# Fitting a minibinder to the strands and loops of ISG15

How can a small helical protein cover nonpolar side chains while satisfying the charges and exposed backbone around them? That is the problem posed by this site on ISG15, a ubiquitin-like modifier from Tetraodon nigroviridis. Every structure and binding outcome here is computed, not measured.

Target: MDVTVTMLDGTSQTLRVNPRDTVGHLKAMIYQKFGVLPDRQKLVLVSGDEKKTLSGDSMSLSSVGLRSGSHITLLVTEPPKTTQVIQVLLKTQDGKLSKYDVKPDEAVTEFKKKVQTKERVQASQQRLLHQGREMMDGYKLSDYGVQNQSTIELMLHLRGG

Starting 64-residue binder: SRERRIRRQFKRMLRRKFGPEPSPREVELFADQLMAIFRRRMRAARAAGAGPEAEDQVLAQLLQ

The two are predicted to dock like this:
């Protein structure tokens, strides 16, 4: 059966789908055609007076009411926090920049472990700064406003003085 | 302001077209997406020498 998918900017494509395909399969096809990741897709079936969000990725397309000639609006939602990977830059005291892949909700302690492995600096000796604020254990990178392409400065604690 | 009025029109359209399904937060998000598209199309239209009717034309495209 043929269904039409339209974005808010008017971008539209007709997809050929099997009524036995799942909503999850449809989301995968939309990803291939429109480049919107499945976990950012909100699909609204508009059928005369009825408006229905397609939920339940394991549900068949026929069971959620899709028919040939159906119109779906694709709405792009916020990325789930736990699936977003960003890049941050670590600036060492010698001025070198190193790239790290992190999640915004990653703990500062977890990030320090990545730094320990790559920079060979014990986590207990690390003092991490973002925009002049020291990032403390027990908090997340996002609590300090860390975003994609943020620079974090690595300083060293002097033990025993 | 003109942009605040346009954004309000997008929110009204979103609620009318999709019913209560988008949450109030989602309506704000999608209105912001529409404002971004509107600004981008207005910038392109002005660069192409479009006259004063361009705003109404872009709005008509996005309010459908």
């Amino acid at each position: 059966m043929d269904v039409t998918v339209t974005m808010l900017d008017g971008t539209s494509q007709t997809l050929r789908v099997n009524p036995r395909d799942t909503v999850g399969h449809l989301k995968a096809m939309i990803y291939q055609k429109f480049g919107v990741l499945p976990d950012r897709q909100k699909l609204v079936l508009v059928s005369g007076d009825e408006k229905k969000t397609l939920s339940g990725d394991s549900m068949s397309l026929s069971s959620v009411g899709l028919r040939s000639g159906s119109h779906i609006t694709l709405l792009v939602t916020e990325p789930p926090k736990t699936t977003q990977v960003i890049q941050v830059l670590l600036k060492t005291q010698d001025g070198k920049l190193s790239k790290y892949d992190v999640k915004p909700d990653e703990a500062v302690t977890e990030f320090k472990k990545k730094v320990q492995t790559k920079e060979r600096v014990q986590a207990s000796q690390q003092r991490l700064l973002h925009q002049g604020r020291e990032m403390m254990d027990g908090y997340k990178l996002s609590d300090y406003g860390v975003q994609n392409q943020s620079t974090i400065e690595l300083m060293l604690h002097l033990r025993g003085g | 302001s003109r942009e605040r009025r346009i954004r309000r029109q997008f929110k009204r359209m979103l609620r009318r077209k999709f019913g209560p399904e988008p949450s109030p937060r989602e309506v704000e998000l999608f209105a912001d997406q529409l404002m971004a598209i509107f600004r981008r199309r207005m910038r392109a239209a002005r660069a192409a020498g479009a006259g004063p009717e361009a705003e109404d034309q872009v709005l008509a495209q996005l309010l459908q």

The target offers nonpolar L8, V44 and L75 among charged residues such as D9, K42, K51 and E78. The binder meets them with its first two helices and the connecting loop. Each mutant is built from the running best, and its edits are carried forward only if predicted binding improves. Edited residues always belong to the binder.

## G19→E

G19, in the connecting loop, grazes target K51. Adding G19→E to the binder should make binding weaker.

E19 forms backbone-to-backbone hydrogen bonds with target K51 and T53. Binder F18 and Q64 also reach K51, but F18 leaves target T73. The new bonds may not repay the disturbed packing.

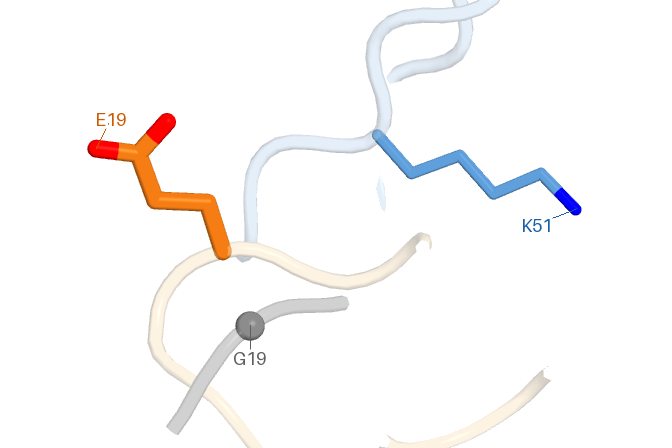
G19→E near target K51, old binder overlaid on the new pose, with the old side chain gray, the new orange and target residues blue. These views use one predicted model apiece and draw its polar contacts as dashes; the discussion ignores those that don't recur across predictions.

## K17→R

K17, on helix 1, only brushes target K51. Set against the running best, this mutant is predicted to bind about the same.

Arginine keeps both the positive charge and the marginal contact, so the target probably sees little difference.

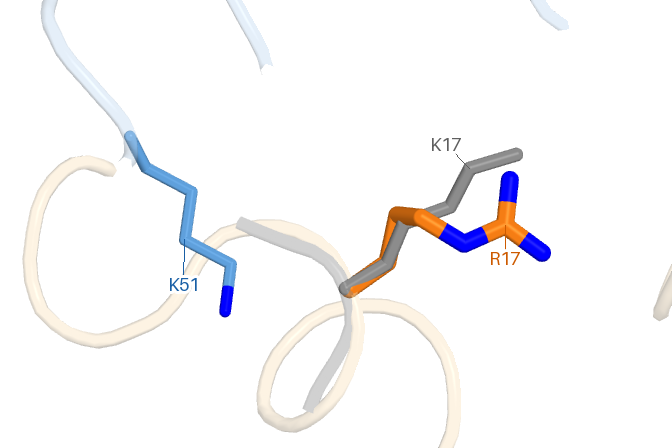
K17→R beside target K51.

## L29→I

L29, on helix 2, rests against target T77 and E78. By the model's reckoning, the mutant is about as good a binder as the running best.

I29 holds E78 but lets go of T77, suggesting that this particular contact is worth little. Leucine stays.

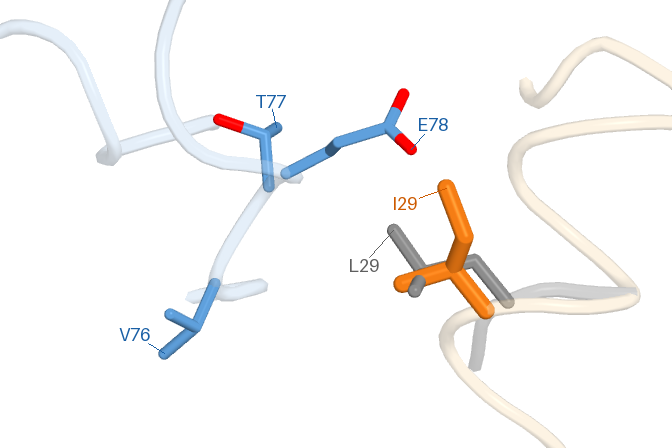
L29→I with target V76, T77 and E78.

## E21→L, F30→M and L34→I

Loop residue E21 lies against target T53 and hydrogen-bonds to it, while helix 2 residues F30 and L34 touch target L75 and L8, respectively. With these edits, the binder ends up binding worse in the prediction.

L21 trades T53 for packing against target K51 and K52 and a backbone hydrogen bond to K42. M30 touches L8 and L75, and I34 keeps L8. Leucine's side chain cannot hydrogen-bond to T53, a plausible cost, though no edit is isolated.

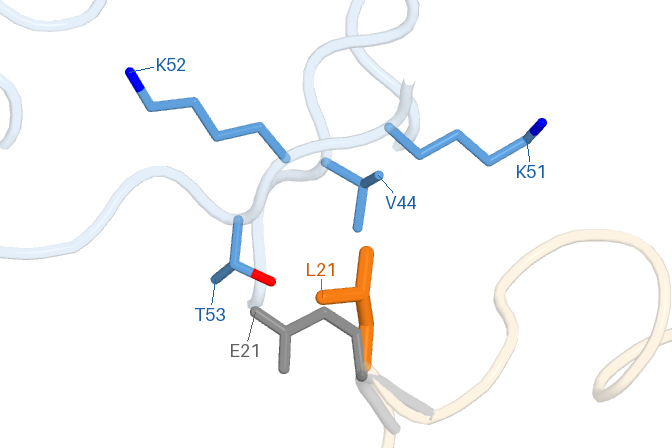
E21→L with target V44, K51, K52 and T53, old binder overlaid on the new pose.

## K17→Y, R25→K and E26→Y

K17 skims target K51; on helix 2, R25 and E26 form salt bridges with target E78 and K42, respectively. Carrying these edits, the binder is expected to bind far less readily.

The mutant cannot be placed reliably on the target. Losing the charge opposite K42 is one possible cause, but the other edits may contribute.

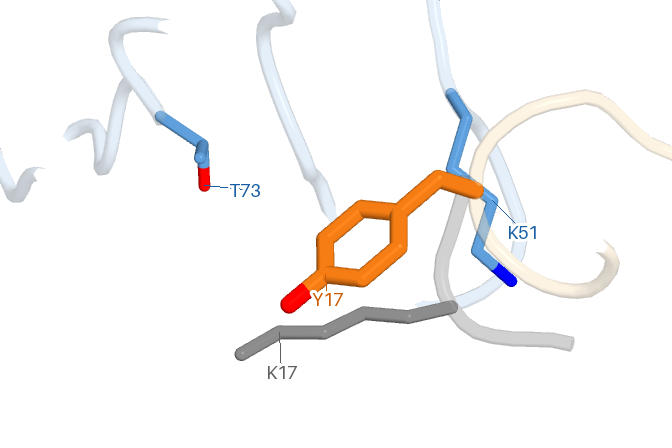
K17→Y with target K51 and T73, mutant overlaid on the earlier pose.

## Q33→L

Q33, on helix 2, hydrogen-bonds to the backbone of target V76. Predicted affinity following Q33→L turns out much lower.

No dependable complex emerges. Leucine is similar in size to glutamine but lacks its amide, so the hydrogen bond probably helps fix the helix in place.

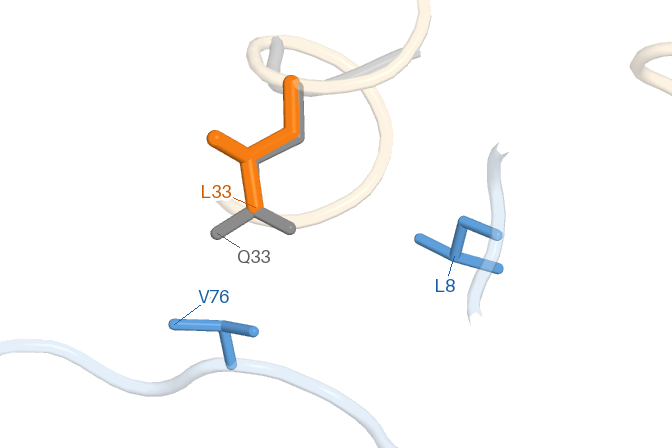
Q33→L with target L8 and V76, mutant overlaid on the earlier pose.

## R4→M, R7→H and L63→M

R4 and R7 on helix 1, and L63 in the tail, make no lasting target contact. Adding these edits should leave binding essentially no different.

Their replacements also stay out of the interface, which likely explains the indifference. None is kept.

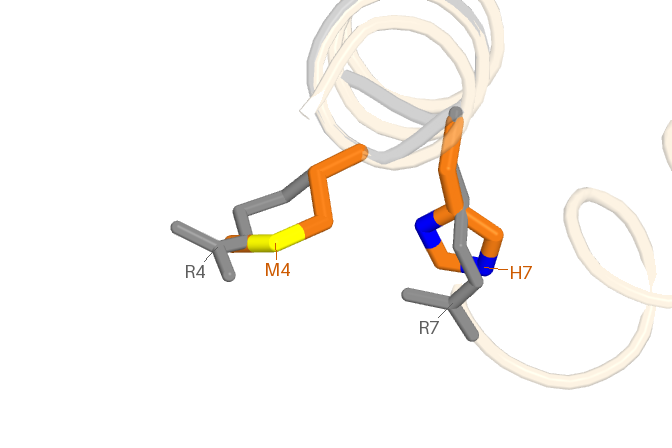
R4→M and R7→H, old binder overlaid on the new pose, with no target residue close enough to draw.

## E26→V and I37→F

E26 pairs with target K42, and I37, farther along helix 2, leans on target D9. Versus the running best, this mutant is predicted to bind much more weakly.

Its placement is uncertain. Valine cannot make the salt bridge, and phenylalanine may crowd D9; either could be responsible.

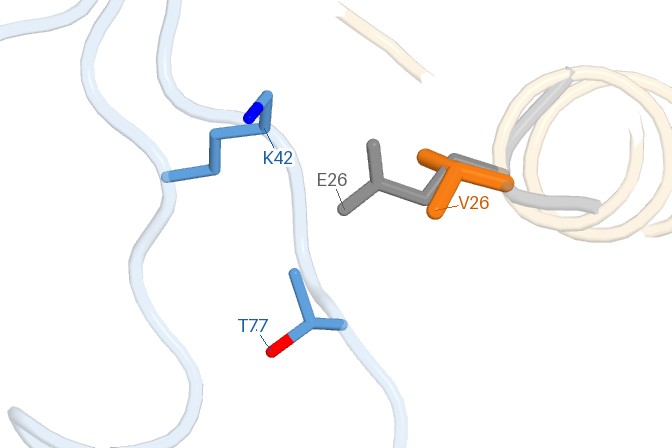
E26→V with target K42 and T77, mutant overlaid on the earlier pose.

## F30→L

F30 sits against target L75. By the model's reckoning, the mutant is a stronger binder, and it becomes the running best.

L30 touches both L8 and L75 on the target. Binder L14 and F18 also reach L8, and E21 gains a backbone hydrogen bond to target K42, although L29 loses target E78. The smaller side chain may let both helices settle around the nonpolar patch.

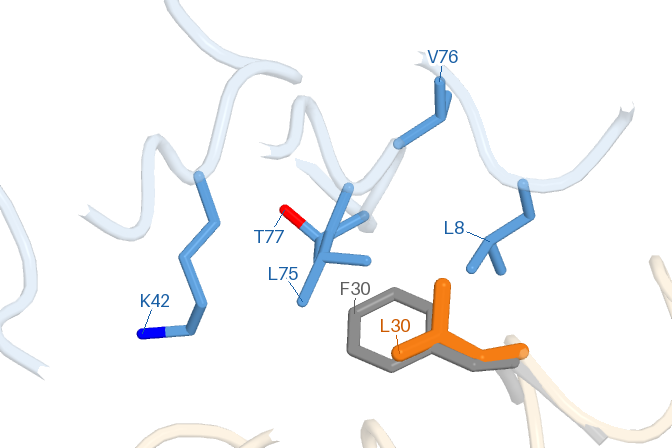
F30→L with target L8, K42, L75, V76 and T77.

## G19→E alongside L30

G19 still grazes target K51 in the new running best. As for G19→E here, the modelled binder ends up binding far worse.

E19 again makes backbone hydrogen bonds with target K51 and T53, and the binder shifts. I37 gains target L8, but L14 and F18 lose it, and F18 also leaves target T73. Extra hydrogen bonds seem a poor trade when they displace packing.

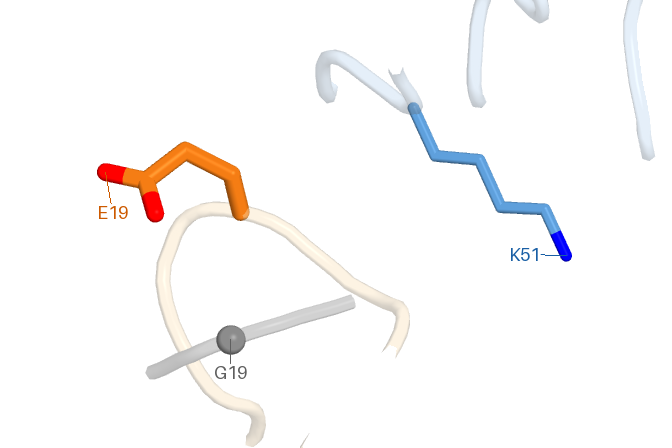
G19→E near target K51, old binder overlaid on the new pose.

## E21→D, E26→D and L62→F

E21 now contacts target K42, V44 and K51 through T53. E26 bridges to target K42 and touches T77, while L62 on helix 3 brushes target L8. So edited, the binder is expected to bind less readily.

D21 retains only a hydrogen bond to T53, D26 keeps only T77, and F62 has no stable contact. Aspartate preserves charge but is one carbon shorter, so reach may matter, though the edits are not separated.

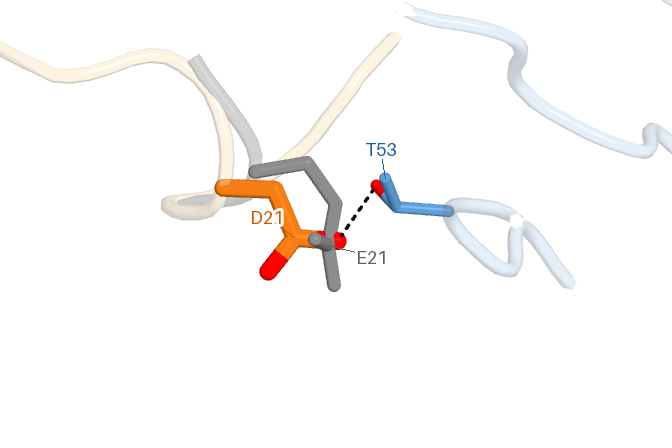
E21→D with target T53, old binder overlaid on the new pose.

## P22→W

Loop residue P22 makes glancing contact with target K42. Computed affinity following P22→W turns out far lower.

The model finds no convincing arrangement. Tryptophan's double ring may be too bulky for this spot.

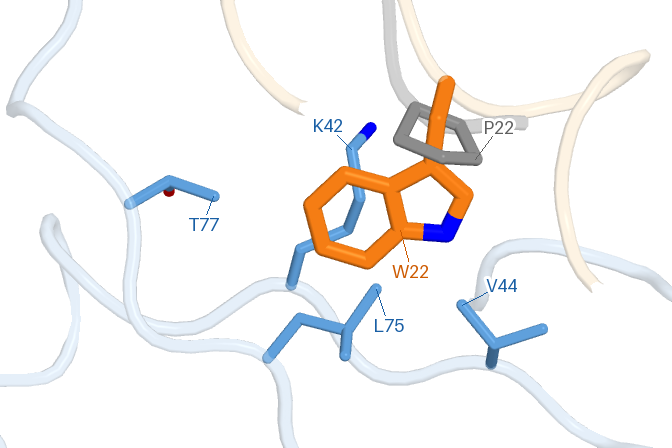
P22→W with target K42, V44, L75 and T77, mutant overlaid on the earlier pose.

## P20→G and E55→V

Neither P20 in the loop nor E55 on helix 3 consistently touches the target. Adding these edits should make binding tighter, and both are carried forward.

The new residues also stay clear, while binder L29 regains target E78. Glycine might relax the loop, but the contacts do not explain the gain or say which edit supplies it.

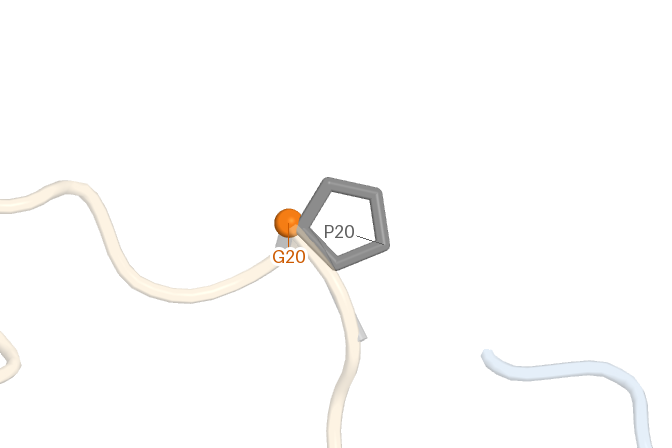
P20→G, with no target residue close enough to draw.

## R4→M

R4 lies outside the interface. Compared with the running best, this mutant is predicted to bind about equally well.

M4 finds no partner either, consistent with a position that matters little to binding. Arginine stays.

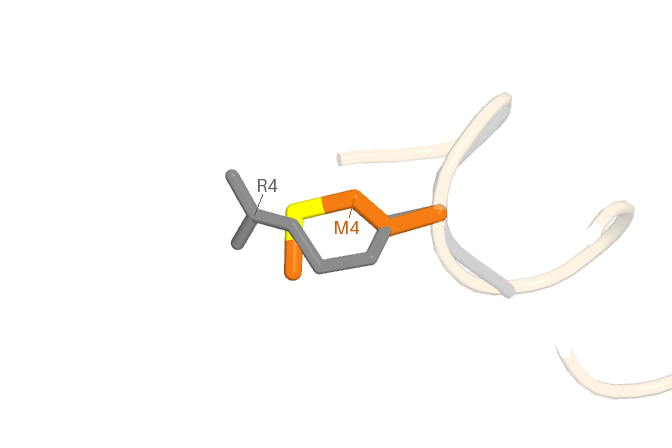
R4→M, with no target residue close enough to draw.

## R7→H, P22→L and L30→F

R7 has no regular partner, P22 skims target K42, and L30 touches target L8 and L75. By the model's reckoning, this mutant is a stronger binder than the running best, so all three edits are kept.

L22 now rests against K42, F30 holds both L8 and L75, and H7 stays clear. Binder L14 and F18 lose L8, and F18 loses L75. Leucine at 22 may add packing without tryptophan's bulk, but it is not tested alone. Nor does this result show that restoring phenylalanine helps.

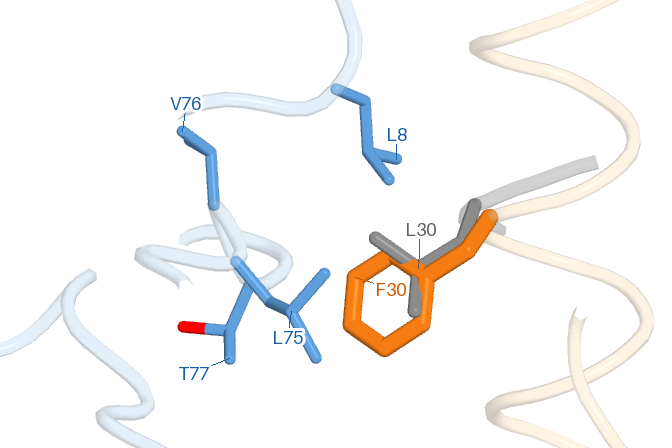
L30→F with target L8, L75, V76 and T77.

## R25→E and L34→Y

R25 bridges to target E78 but sits near the like-charged target K81; L34 touches target L8. As for this pair, the binder ends up binding worse in the model.

E25 has no steady partner, while Y34 keeps L8 and binder I37 joins it. Losing the bridge may outweigh relief from K81, although tyrosine could share the blame.

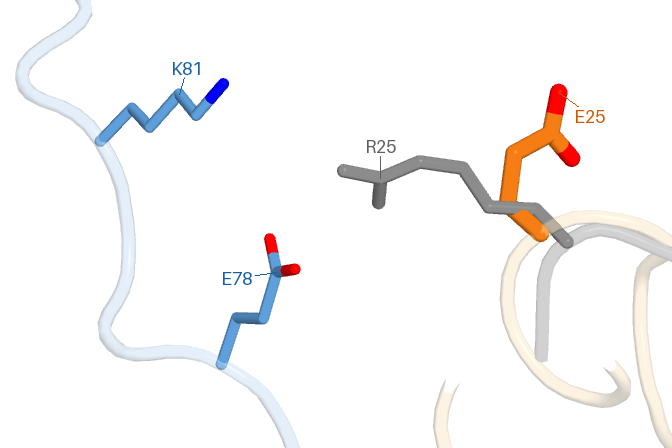
R25→E with target E78 and K81.

## F18→P and Q57→R

F18, ending helix 1, covers target V44 and T73; Q57 on helix 3 has no lasting contact. With both edits, the binder is predicted to bind much less readily.

Neither new residue engages the target, and E21 loses its backbone hydrogen bond to target K42. Proline removes the aromatic ring and can distort a helix, making it the likelier cause, though it is not isolated.

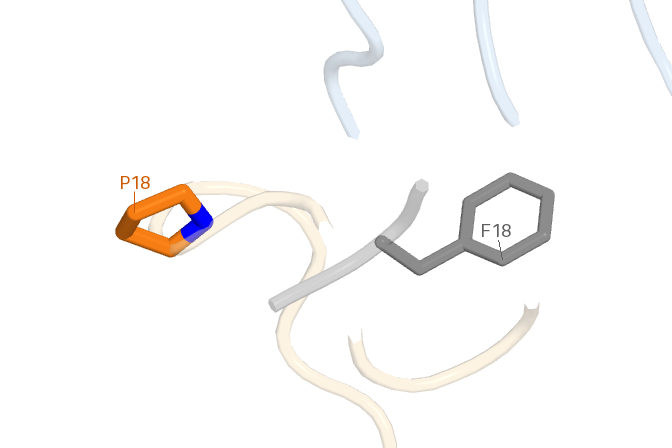
F18→P, old binder overlaid on the new pose, with no target residue close enough to draw.

## E26→I

E26 lies along target K42 and pairs with its charge. Predicted affinity following E26→I turns out far lower.

No trustworthy pose results. This lone edit implicates position 26 directly, and agrees with the mutants carrying tyrosine, valine or aspartate there: K42 seems to need both glutamate's charge and its length.

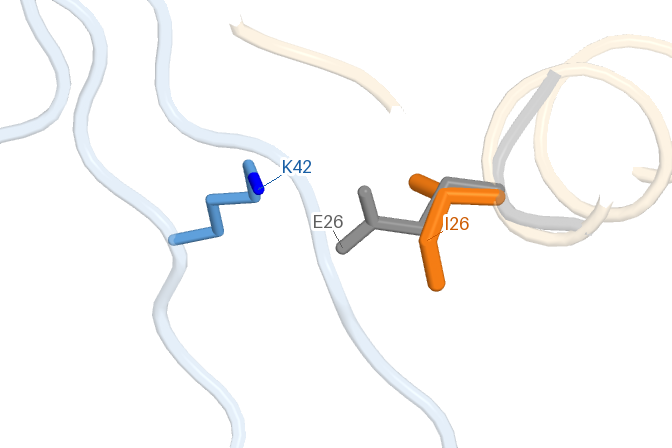
E26→I with target K42, mutant overlaid on the earlier pose.

## The resulting design and what the target wants

The overall best carries R7→H, P20→G, P22→L and E55→V, with position 30 back to phenylalanine. It is predicted to bind far better than the start, through a confidently modelled interface.

Final binder: SRERRIHRQFKRMLRRKFGGELSPREVELFADQLMAIFRRRMRAARAAGAGPEAVDQVLAQLLQ

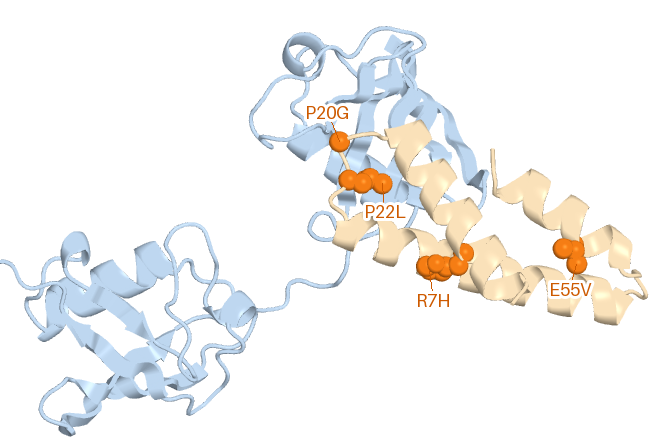
The final complex, target pale blue and binder pale orange, with side chains that differ from the start as orange spheres.

The predictions favor a nonpolar center: binder F18 over target V44 and T73, leucine or phenylalanine at 30 against target L8 and L75, and L34 beside L8. Around it they favor well-placed polar groups, most clearly E26 for target K42 and Q33 for the backbone of target V76. Combined edits give more tentative support to E21 for target T53, R25 for target E78, and a loop containing G20 and L22.

They disfavor glutamate at 19, tryptophan at 22 and nonpolar replacements at 26 or 33, and probably also proline at 18, shortened acids at 21 and 26, and charge reversal at 25.